# Fitting a minibinder to NADPH azoreductase

This site on NADPH azoreductase poses a problem of mixed chemistry. Its helices and loops place hydrophobic side chains among threonines and charged residues, so a binder must cover nonpolar surface while leaving polar groups with partners or access to water. All structures and binding outcomes here are computed predictions, not experimental measurements.

Target sequence: MYALTMKNVVAIIGSATASSANHKLMEYLRSEARDIFQVMLYERLKTLPHFDPDLSLEQTPSEIVELRNLIQDADGVIISTPEYLFSIPSGLKNAIEWCVTTTVFSGKPLGIITASTSGIKGHEELQLIMRTLMATFTPETTLLIQGIKGKIDACGTIIDIQTRESLQRFIIALFSLIDARIH

Starting binder, 93 residues: SPPTKADKKLQEELFESYVPYALELLDVFNGKKKIDEVPNFDQELLQRVKKNKAAKELLIAMKSFLFYVVANNIEITKEELKEALKEILKKKQ

A model of the two together, with the target as the first chain:
């Protein structure tokens, strides 16, 4: 396989269910981006231990070390998440808390997709969190998709034209961000 | 072991860039600025910092403090934030 020069992107899915709209979006995105960058879906948020600050620097659980290494080694990260109770889901918040004492997100090219019924508050919260962790993202690598259930059919096809166009622009913008990174 | 002269120089360069950035984020937290008005932090400086143990430790300490302020909805003035970050610099040097 000839991926030595192809960029690797980790897509962290904030919903834990395989049938979620955010999962379907990332499957679509992975397929659309197949000639641009490789996307690995990370779907194990619900299995992570609860954040414990005493273990953040020493004796860190292996699942957390694995997550940190995955982010560290990726050329870019996508976070694709619903909004739960006006905020990001607890599993996503937990994973991010485990990373505060590291630099895995510092300067990391990042795309944010919030796909939910509304998503406004969670989308704003996540941007503030990830800016505080010093991830690199732009308005073009952030995307709020409201009313997501009406935009994806049962087969996982994105039926809304404007959403498809937004995802295509997002992919190109994220690639440009990754490509501009000094390494 | 304590930072070398070169380590301290990089720590000071990091501090000088981080303080304005942290103040921008405080304005966003307090509703005075939108997040898309805050530019990304200097990516080349971050790469140099991540390769230097002393500067990396300083970055983690400053970032963790700001995260604590944000996560706990702590009211802090810009002057208080600057002073807190300066104390963190002193402790790491």
């Amino acid at each position: 396989m000839y991926a030595l020069t192809m960029k690797n992107v980790v897509a962290i899915i904030g919903s834990a269910t395989a049938s979620s709209a955010n999962h379907k979006l990332m499957e679509y995105l992975r397929s659309e981006a197949r000639d641009i960058f490789q996307v690995m879906l990370y779907e194990r948020l619900k299995t992570l231990p609860h954040f414990d600050p005493d273990l953040s620097l020493e004796q860190t659980p292996s699942e957390i070390v694995e997550l940190r290494n995955l982010i560290q080694d990726a050329d870019g990260v996508i976070i694709s998440t619903p909004e739960y109770l006006f905020s990001i889901p607890s599993g996503l918040k937990n994973a991010i808390e485990w990373c505060v004492t590291t630099t895995v997100f510092s300067g990391k090219p990042l795309g944010i997709i919030t796909a939910s019924t509304s998503g406004i508050k969670g989308h704003e919260e996540l941007q503030l969190i990830m800016r505080t962790l010093m991830a690199t993202f732009t308005p073009e690598t952030t995307l709020l998709i409201q009313g997501i259930k009406g935009k994806i059919d049962a087969c996982g096809t994105i039926i809304d034209i404007q959403t498809r166009e937004s995802l295509q622009r997002f992919i190109i913008a994220l690639f440009s961000l990754i490509d501009a990174r000094i390494h | 072991s304590p930072p070398t002269k070169a380590d301290k120089k990089l720590q000071e360069e990091l501090f000088e860039s981080y303080v304005p950035y942290a103040l921008e984020l405080l304005d966003v937290f307090n509703g005075k600025k939108k997040i898309d008005e805050v530019p990304n932090f200097d990516q080349e400086l971050l790469q140099r910092v991540k390769k230097n143990k002393a500067a990396k430790e300083l970055l983690i300490a400053m970032k963790s403090f700001l995260f604590y302020v944000v996560a706990n909805n702590i009211e802090i003035t810009k002057e208080e934030l600057k002073e807190a970050l300066k104390e963190i610099l002193k402790k790491k040097q």

Initially, binder helix 1 and the following loop lie against target Arg131 and its neighbors. Helix 2 reaches target Ser106 and Met134, while helix 3 spans target Val100 to Thr103 and the region around Thr132. Each design mutates the running best, beginning with this binder. Mutated residues always belong to the binder.

## Design 1: Pro3Phe/Ile60Ala

Pro3, in a loop, has no lasting target contact, while Ile60 in helix 3 rests on target Thr101, Thr102 and Thr103. Per the model, binding moves downward relative to the running best. Ala60 keeps only Thr101, so lost packing is a plausible cause, though the two mutations are not tested separately. Neither is kept.

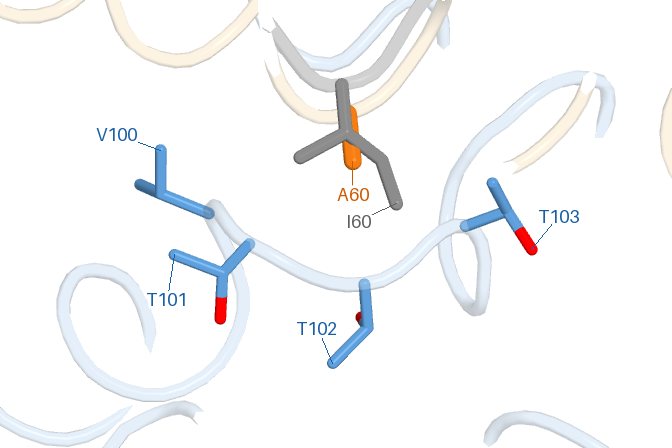
Ile60Ala beside target Val100 to Thr103, with the old side chain gray, the new one orange and target residues blue. Each close-up shows one of several predicted models, with close polar atoms joined by dashes; the text follows the consensus of the predictions, so the two can differ.

## Design 2: Lys56Glu

Lys56 in helix 3 lies against target Thr103. In this variant, the predicted interaction is roughly preserved. Glu56 keeps the contact and adds a hydrogen bond to Thr103, perhaps gaining little because it trades away bonds to water. The starting binder stays.

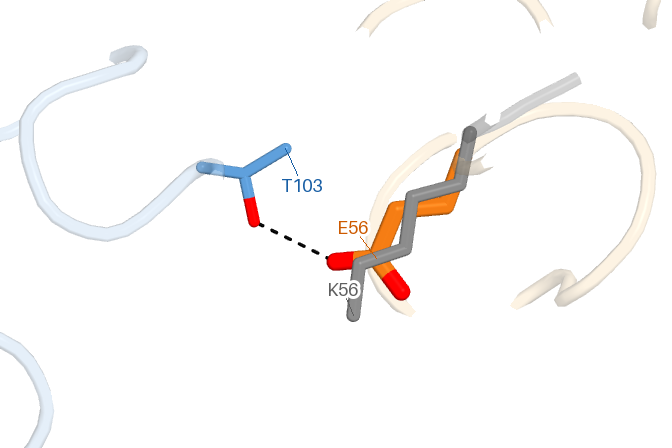
Lys56Glu beside target Thr103.

## Design 3: Ile60Tyr/Ser64Met

In helix 3, Ile60 covers target Thr101 to Thr103, and Ser64 grazes target Val100. This binder is a weaker predicted hit than the running best and is dropped. Tyr60 reaches target Leu57 but retains only Thr101 of the threonines, while Met64 still only grazes Val100. Binder Lys63 and Leu66 lose packing on target Leu133 and Thr132, respectively, suggesting that the added bulk unsettles the helix.

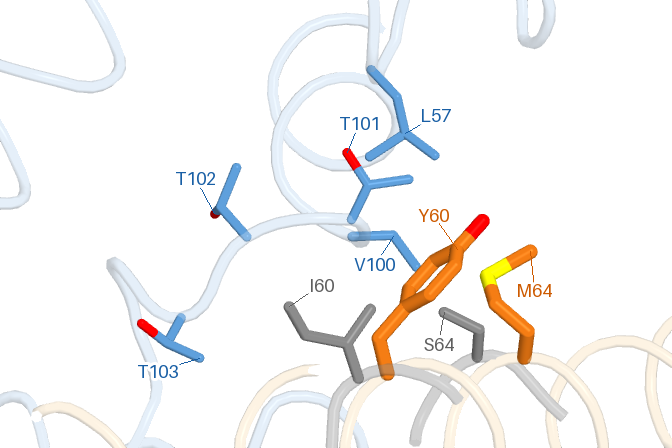
Ile60Tyr/Ser64Met with target Leu57 and Val100 to Thr103.

## Design 4: Val28Phe/Leu59Tyr

Val28 in helix 1 brushes target Leu128, and Leu59 in helix 3 contacts target Met134. After these mutations, the binder is expected to lose affinity, so neither is kept. Phe28 packs against Leu128, and Tyr59 touches target Thr103, Ser106 and Met134, hydrogen bonding to Ser106. However, binder Lys50, Ile60 and Lys63 give up contacts, which may outweigh those gains.

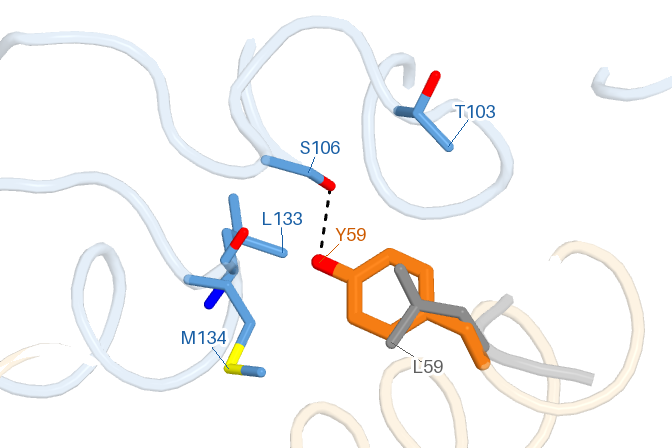
Leu59Tyr with target Thr103, Ser106, Leu133 and Met134.

## Design 5: Leu46Met

Leu46 in helix 2 sits against target Ser106 and Met134. Per the model, binding moves neither clearly up nor down. Met46 touches the same residues, so a similarly sized nonpolar side chain seems to do the same job. Leucine stays.

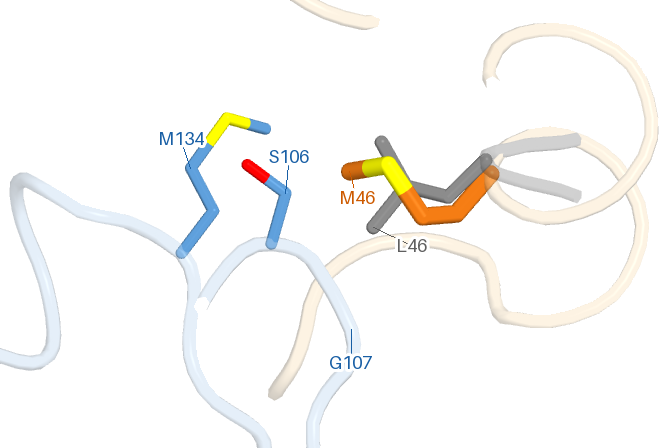
Leu46Met near target Ser106, Gly107 and Met134.

## Design 6: Gln43Val

Gln43 in helix 2 leans on target Arg181. In this variant, the modelled interaction is largely preserved. Val43 contacts target Thr136 instead, possibly exchanging one modest contact for another. The mutation is not carried forward.

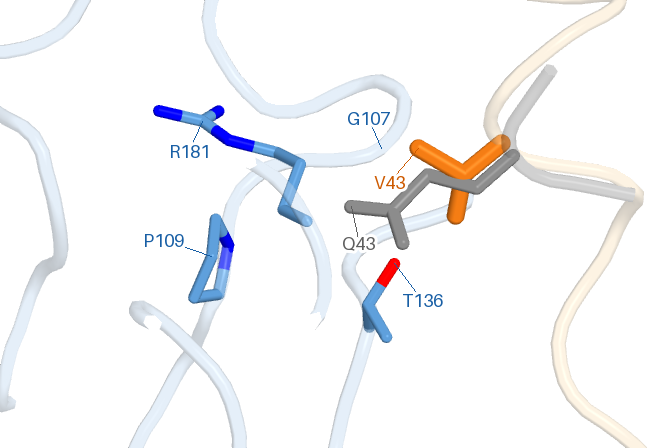
Gln43Val with target Gly107, Pro109, Thr136 and Arg181.

## Design 7: Leu59Phe

Leu59 in helix 3 has target Met134 as its only packing partner. The binder with Leu59Phe is a stronger predicted hit and becomes the running best. Phe59 keeps Met134 and adds target Thr103 and Ser106, so the ring probably helps by bridging two target loops. Tyrosine reaches the same residues in design 4, whose loss could reflect either its hydroxyl or the accompanying Val28Phe.

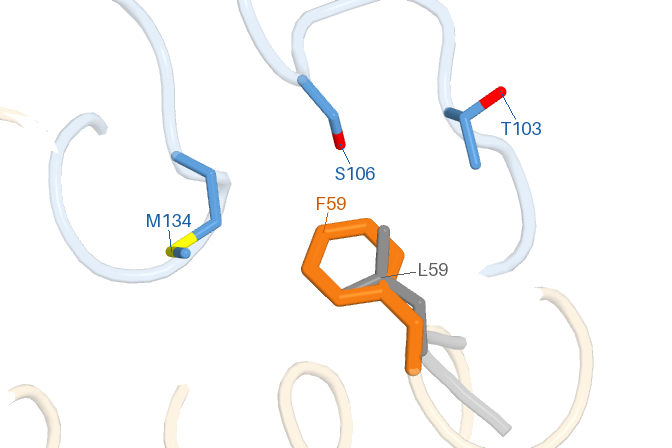
Leu59Phe with target Thr103, Ser106 and Met134.

## Design 8: Phe67Met

Phe67 in helix 3 now nestles among target Ile96, Glu97, Val100, Ile129 and Leu133. After Phe67Met, the binder shows a large predicted loss in affinity. Met67 touches target Val100, Thr132 and Leu133 but loses the others. A slim, flexible chain probably cannot fill this mostly hydrophobic patch as a broad ring does. Phenylalanine stays.

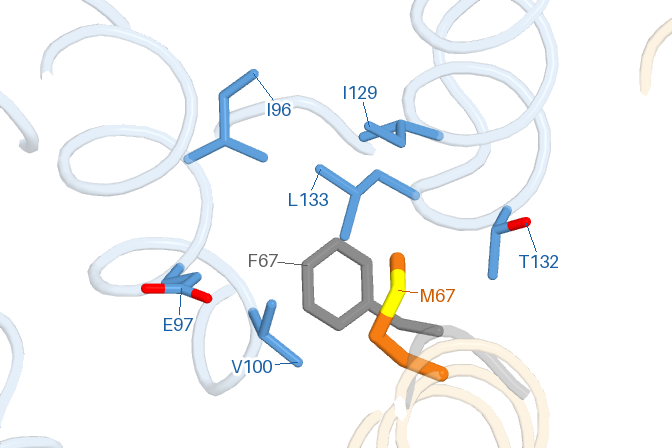
Phe67Met among target Ile96, Glu97, Val100, Ile129, Thr132 and Leu133.

## Design 9: Asp36Leu

Asp36, in the loop after helix 1, touches target Pro139. Per the model, binding moves sharply downward, and the mutation is discarded. Leu36 adds target Phe137, but packing on target Leu128 and Ile96 by binder Phe29 and Phe67, respectively, disappears. The binder may shift as a whole, although the local contacts do not explain so large a drop.

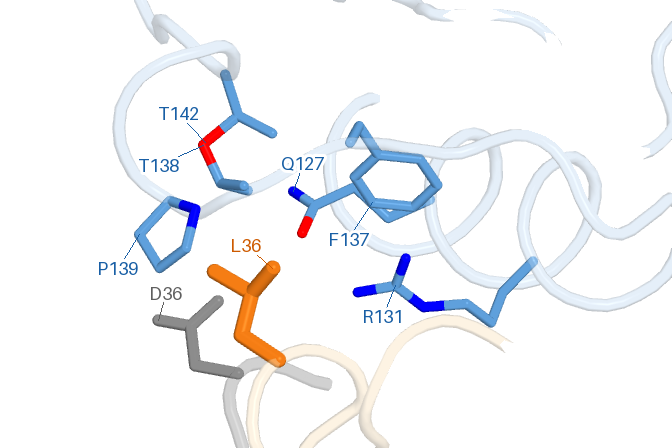
Asp36Leu near target Gln127, Arg131, Phe137 and Pro139.

## Design 10: Val28Leu/Phe67Tyr

Val28 in helix 1 rests on target Leu128, while Phe67 occupies the patch around target Ile96 and Ile129. In this variant, the predicted interaction is greatly weakened. Leu28 keeps its partner, but Tyr67 contacts only target Val100 and Thr132. A hydroxyl is costly to bury among nonpolar groups, which may explain the change, though Val28Leu could contribute. Both are dropped.

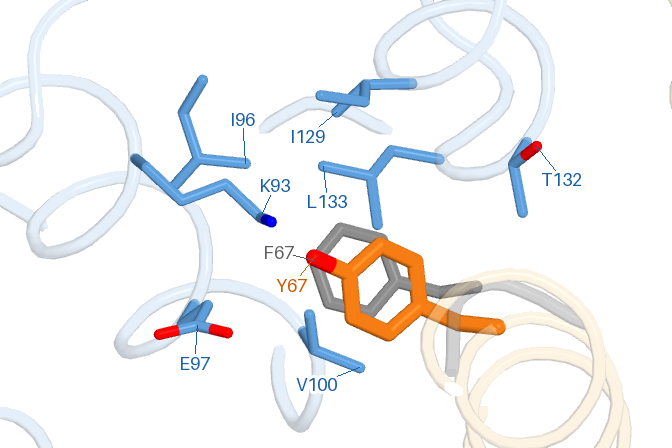
Phe67Tyr with target Ile96, Val100, Ile129, Thr132 and their neighbors.

## Design 11: Leu66Phe

Leu66 in helix 3 lies on target Thr132. The binder with Leu66Phe is a much weaker predicted hit and is set aside. Phe66 finds no new partner, and neighboring binder Phe67 loses target Ile96 and Glu97. The extra bulk probably disturbs the seating of that adjacent ring.

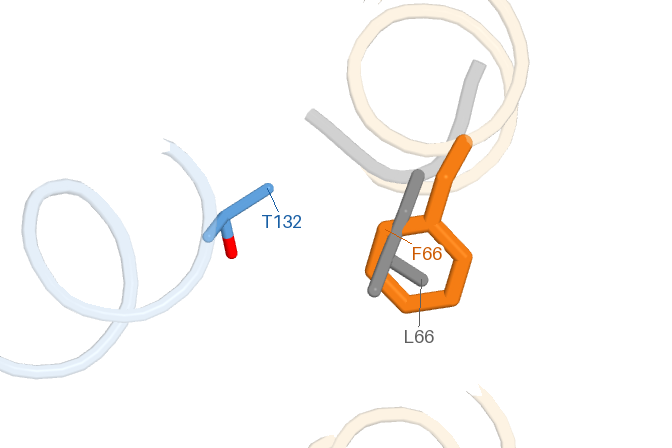
Leu66Phe beside target Thr132.

## Design 12: Leu23Phe/Phe29Lys

In helix 1, Leu23 makes no consistent target contact, and Phe29 packs against target Leu128. After these mutations, the binder is expected to gain affinity, and both join Leu59Phe in the running best. Phe23 also lacks a steady partner, and Lys29 merely skims Leu128. The contacts do not explain the gain, and neither mutation can be credited alone.

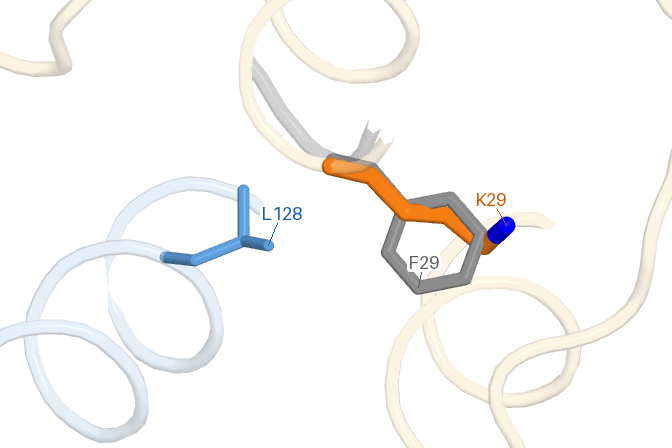
Phe29Lys beside target Leu128.

## Design 13: Leu25Phe/Ile60Trp

Leu25 in helix 1 fits against target Leu128, Arg131 and Thr132, while Ile60 touches target Thr101 and Thr103. Per the model, binding moves steeply downward, so the pair is rejected. The binder cannot be placed reliably, leaving no new contacts to interpret. Crowding by either larger side chain is possible but unconfirmed.

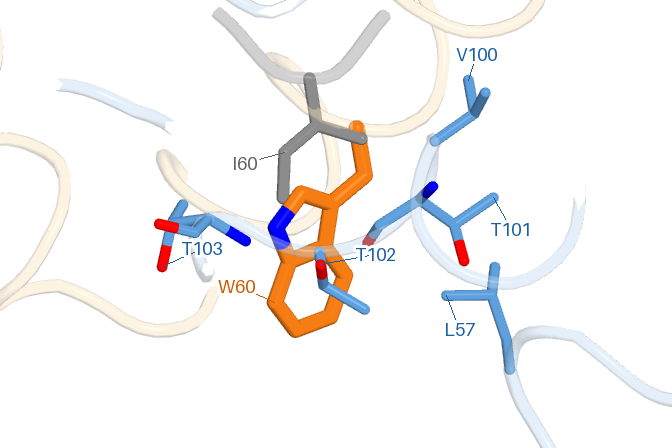
Ile60Trp with target Leu57 and Val100 to Thr103.

## Design 14: Val38Pro/Ile60Leu

Loop residue Val38 just reaches target Arg131, and Ile60 contacts target Thr101 and Thr103. In this variant, the computed interaction is weakened. Leu60 covers Thr101 to Thr103, while Pro38 makes only glancing contacts. Binder Asn40 loses its hydrogen bonds to target Arg131 and the Phe137 backbone, so proline may distort the loop, though its effect is not isolated. Neither mutation is kept.

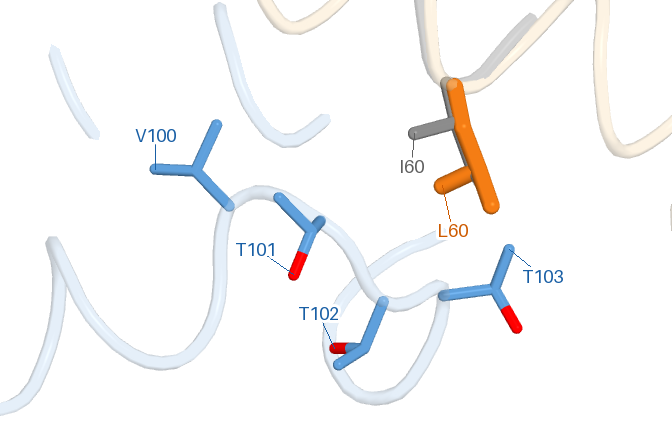
Ile60Leu alongside target Val100 to Thr103.

## Design 15: Lys50Leu/Lys63Arg

Lys50 in helix 2 touches target Thr103 and hydrogen bonds to the Ser106 backbone, near the like charge of target Arg181. Lys63 in helix 3 bonds to the backbone of target Val100 and Thr102. This binder is a weaker predicted hit and is dropped. Leu50 removes the like-charge pairing but forfeits its hydrogen bond, while Arg63 adds bonds to target Ser106 and the Leu133 backbone. These additions may not repay the lost bond or the cost of accommodating arginine.

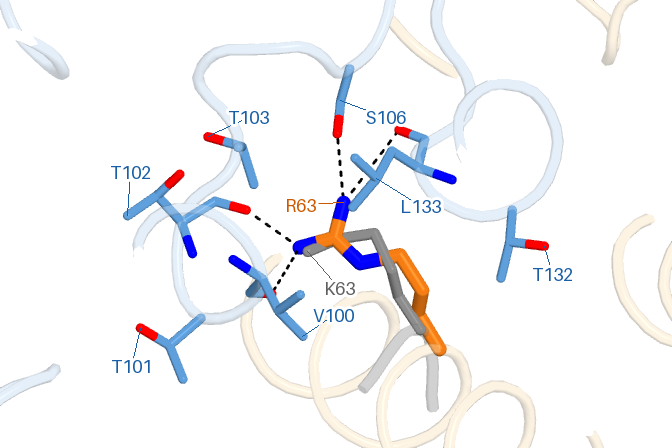
Lys63Arg with target Val100 to Thr103, Ser106, Thr132 and Leu133.

## Design 16: Asn40Asp/Gln43Lys

Loop residue Asn40 hydrogen bonds to target Arg131 and the Phe137 backbone and rests on Thr136. Gln43 in helix 2 lightly brushes target Gly107 and Thr136. After these mutations, the binder shows a large predicted loss in affinity, and the running best stands. Asp40 hardly reaches Arg131, and Lys43 has no stable partner. Losing hydrogen bonds without replacement is a likely cost, and lysine may also be unwelcome near target Arg181.

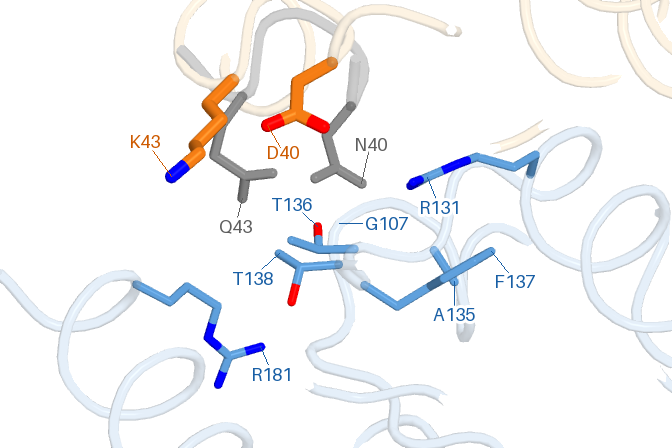
Asn40Asp/Gln43Lys with target Gly107, Arg131, Thr136, Phe137 and Arg181.

## Design 17: Asn40Asp/Ala71Met

Asn40 again starts bonded to target Arg131 and Phe137, while Ala71 in helix 3 hydrogen bonds through its backbone to target Lys93. Per the model, binding moves upward, and both mutations are kept. Asp40 now forms a salt bridge with Arg131, and Met71 packs against target Lys93 and Ile129. Either may help, but Asn40Asp also appears in design 16, so it does not ensure a gain by itself.

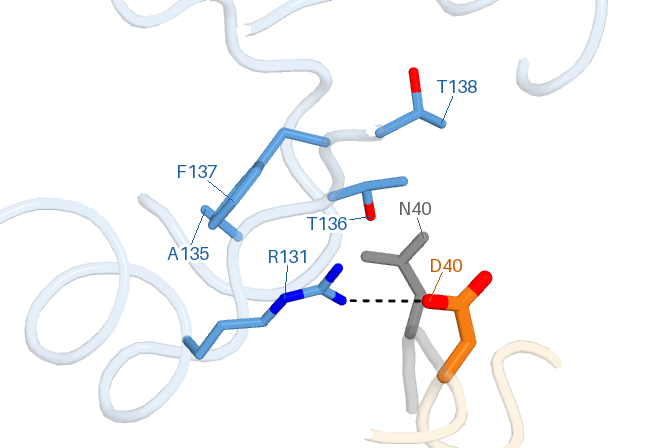
Asn40Asp with target Arg131 and Ala135 to Thr138.

## What this target wants from a binder

Design 17 is the overall best. It carries Leu23Phe/Phe29Lys/Asn40Asp/Leu59Phe/Ala71Met, has a confidently modelled interface, and is predicted to bind far better than the starting binder.

Final sequence: SPPTKADKKLQEELFESYVPYAFELLDVKNGKKKIDEVPDFDQELLQRVKKNKAAKELFIAMKSFLFYVVMNNIEITKEELKEALKEILKKKQ

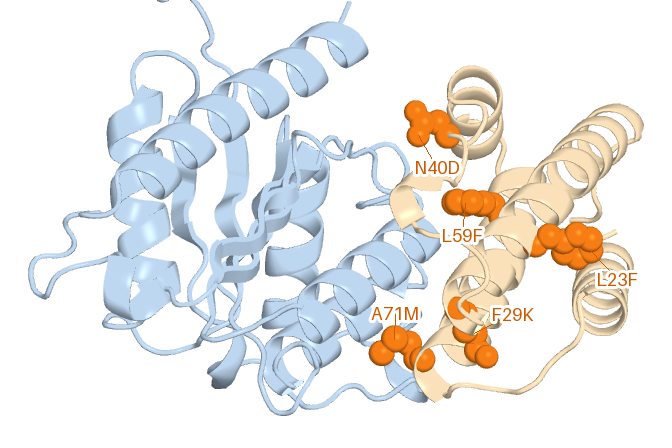
The final complex, with the target pale blue, the binder pale orange and side chains that differ from the start as orange spheres.

The predictions favor an interface built around binder helix 3. Phe67 suits the hydrophobic patch at target Ile96, Val100 and Leu133, while Phe59, the only improvement isolated to one mutation, spans target Thr103, Ser106 and Met134. Between them, the best design keeps Ile60 on the target threonines, Lys63 bonded to target backbone, and Leu66 on target Thr132. Binder Met71 extends the packing to target Ile129.

Elsewhere, the favored binder places aliphatic Leu25, Val28 and Ile35 around target Leu128, retains the backbone-bonding Lys50, and offers target Arg131 a polar partner at position 40. Binder positions 43, 46 and 56 tolerate the single substitutions tried.

The predictions disfavor replacing binder Phe67, enlarging Leu66 to phenylalanine, or changing Asp36 to leucine. Every design replacing Ile60 also fares worse, as do those with Phe25 or Pro38, although each carries a second mutation. Above all, added contacts do not guarantee better predicted binding, so judge each one alongside what the rest of the interface gives up.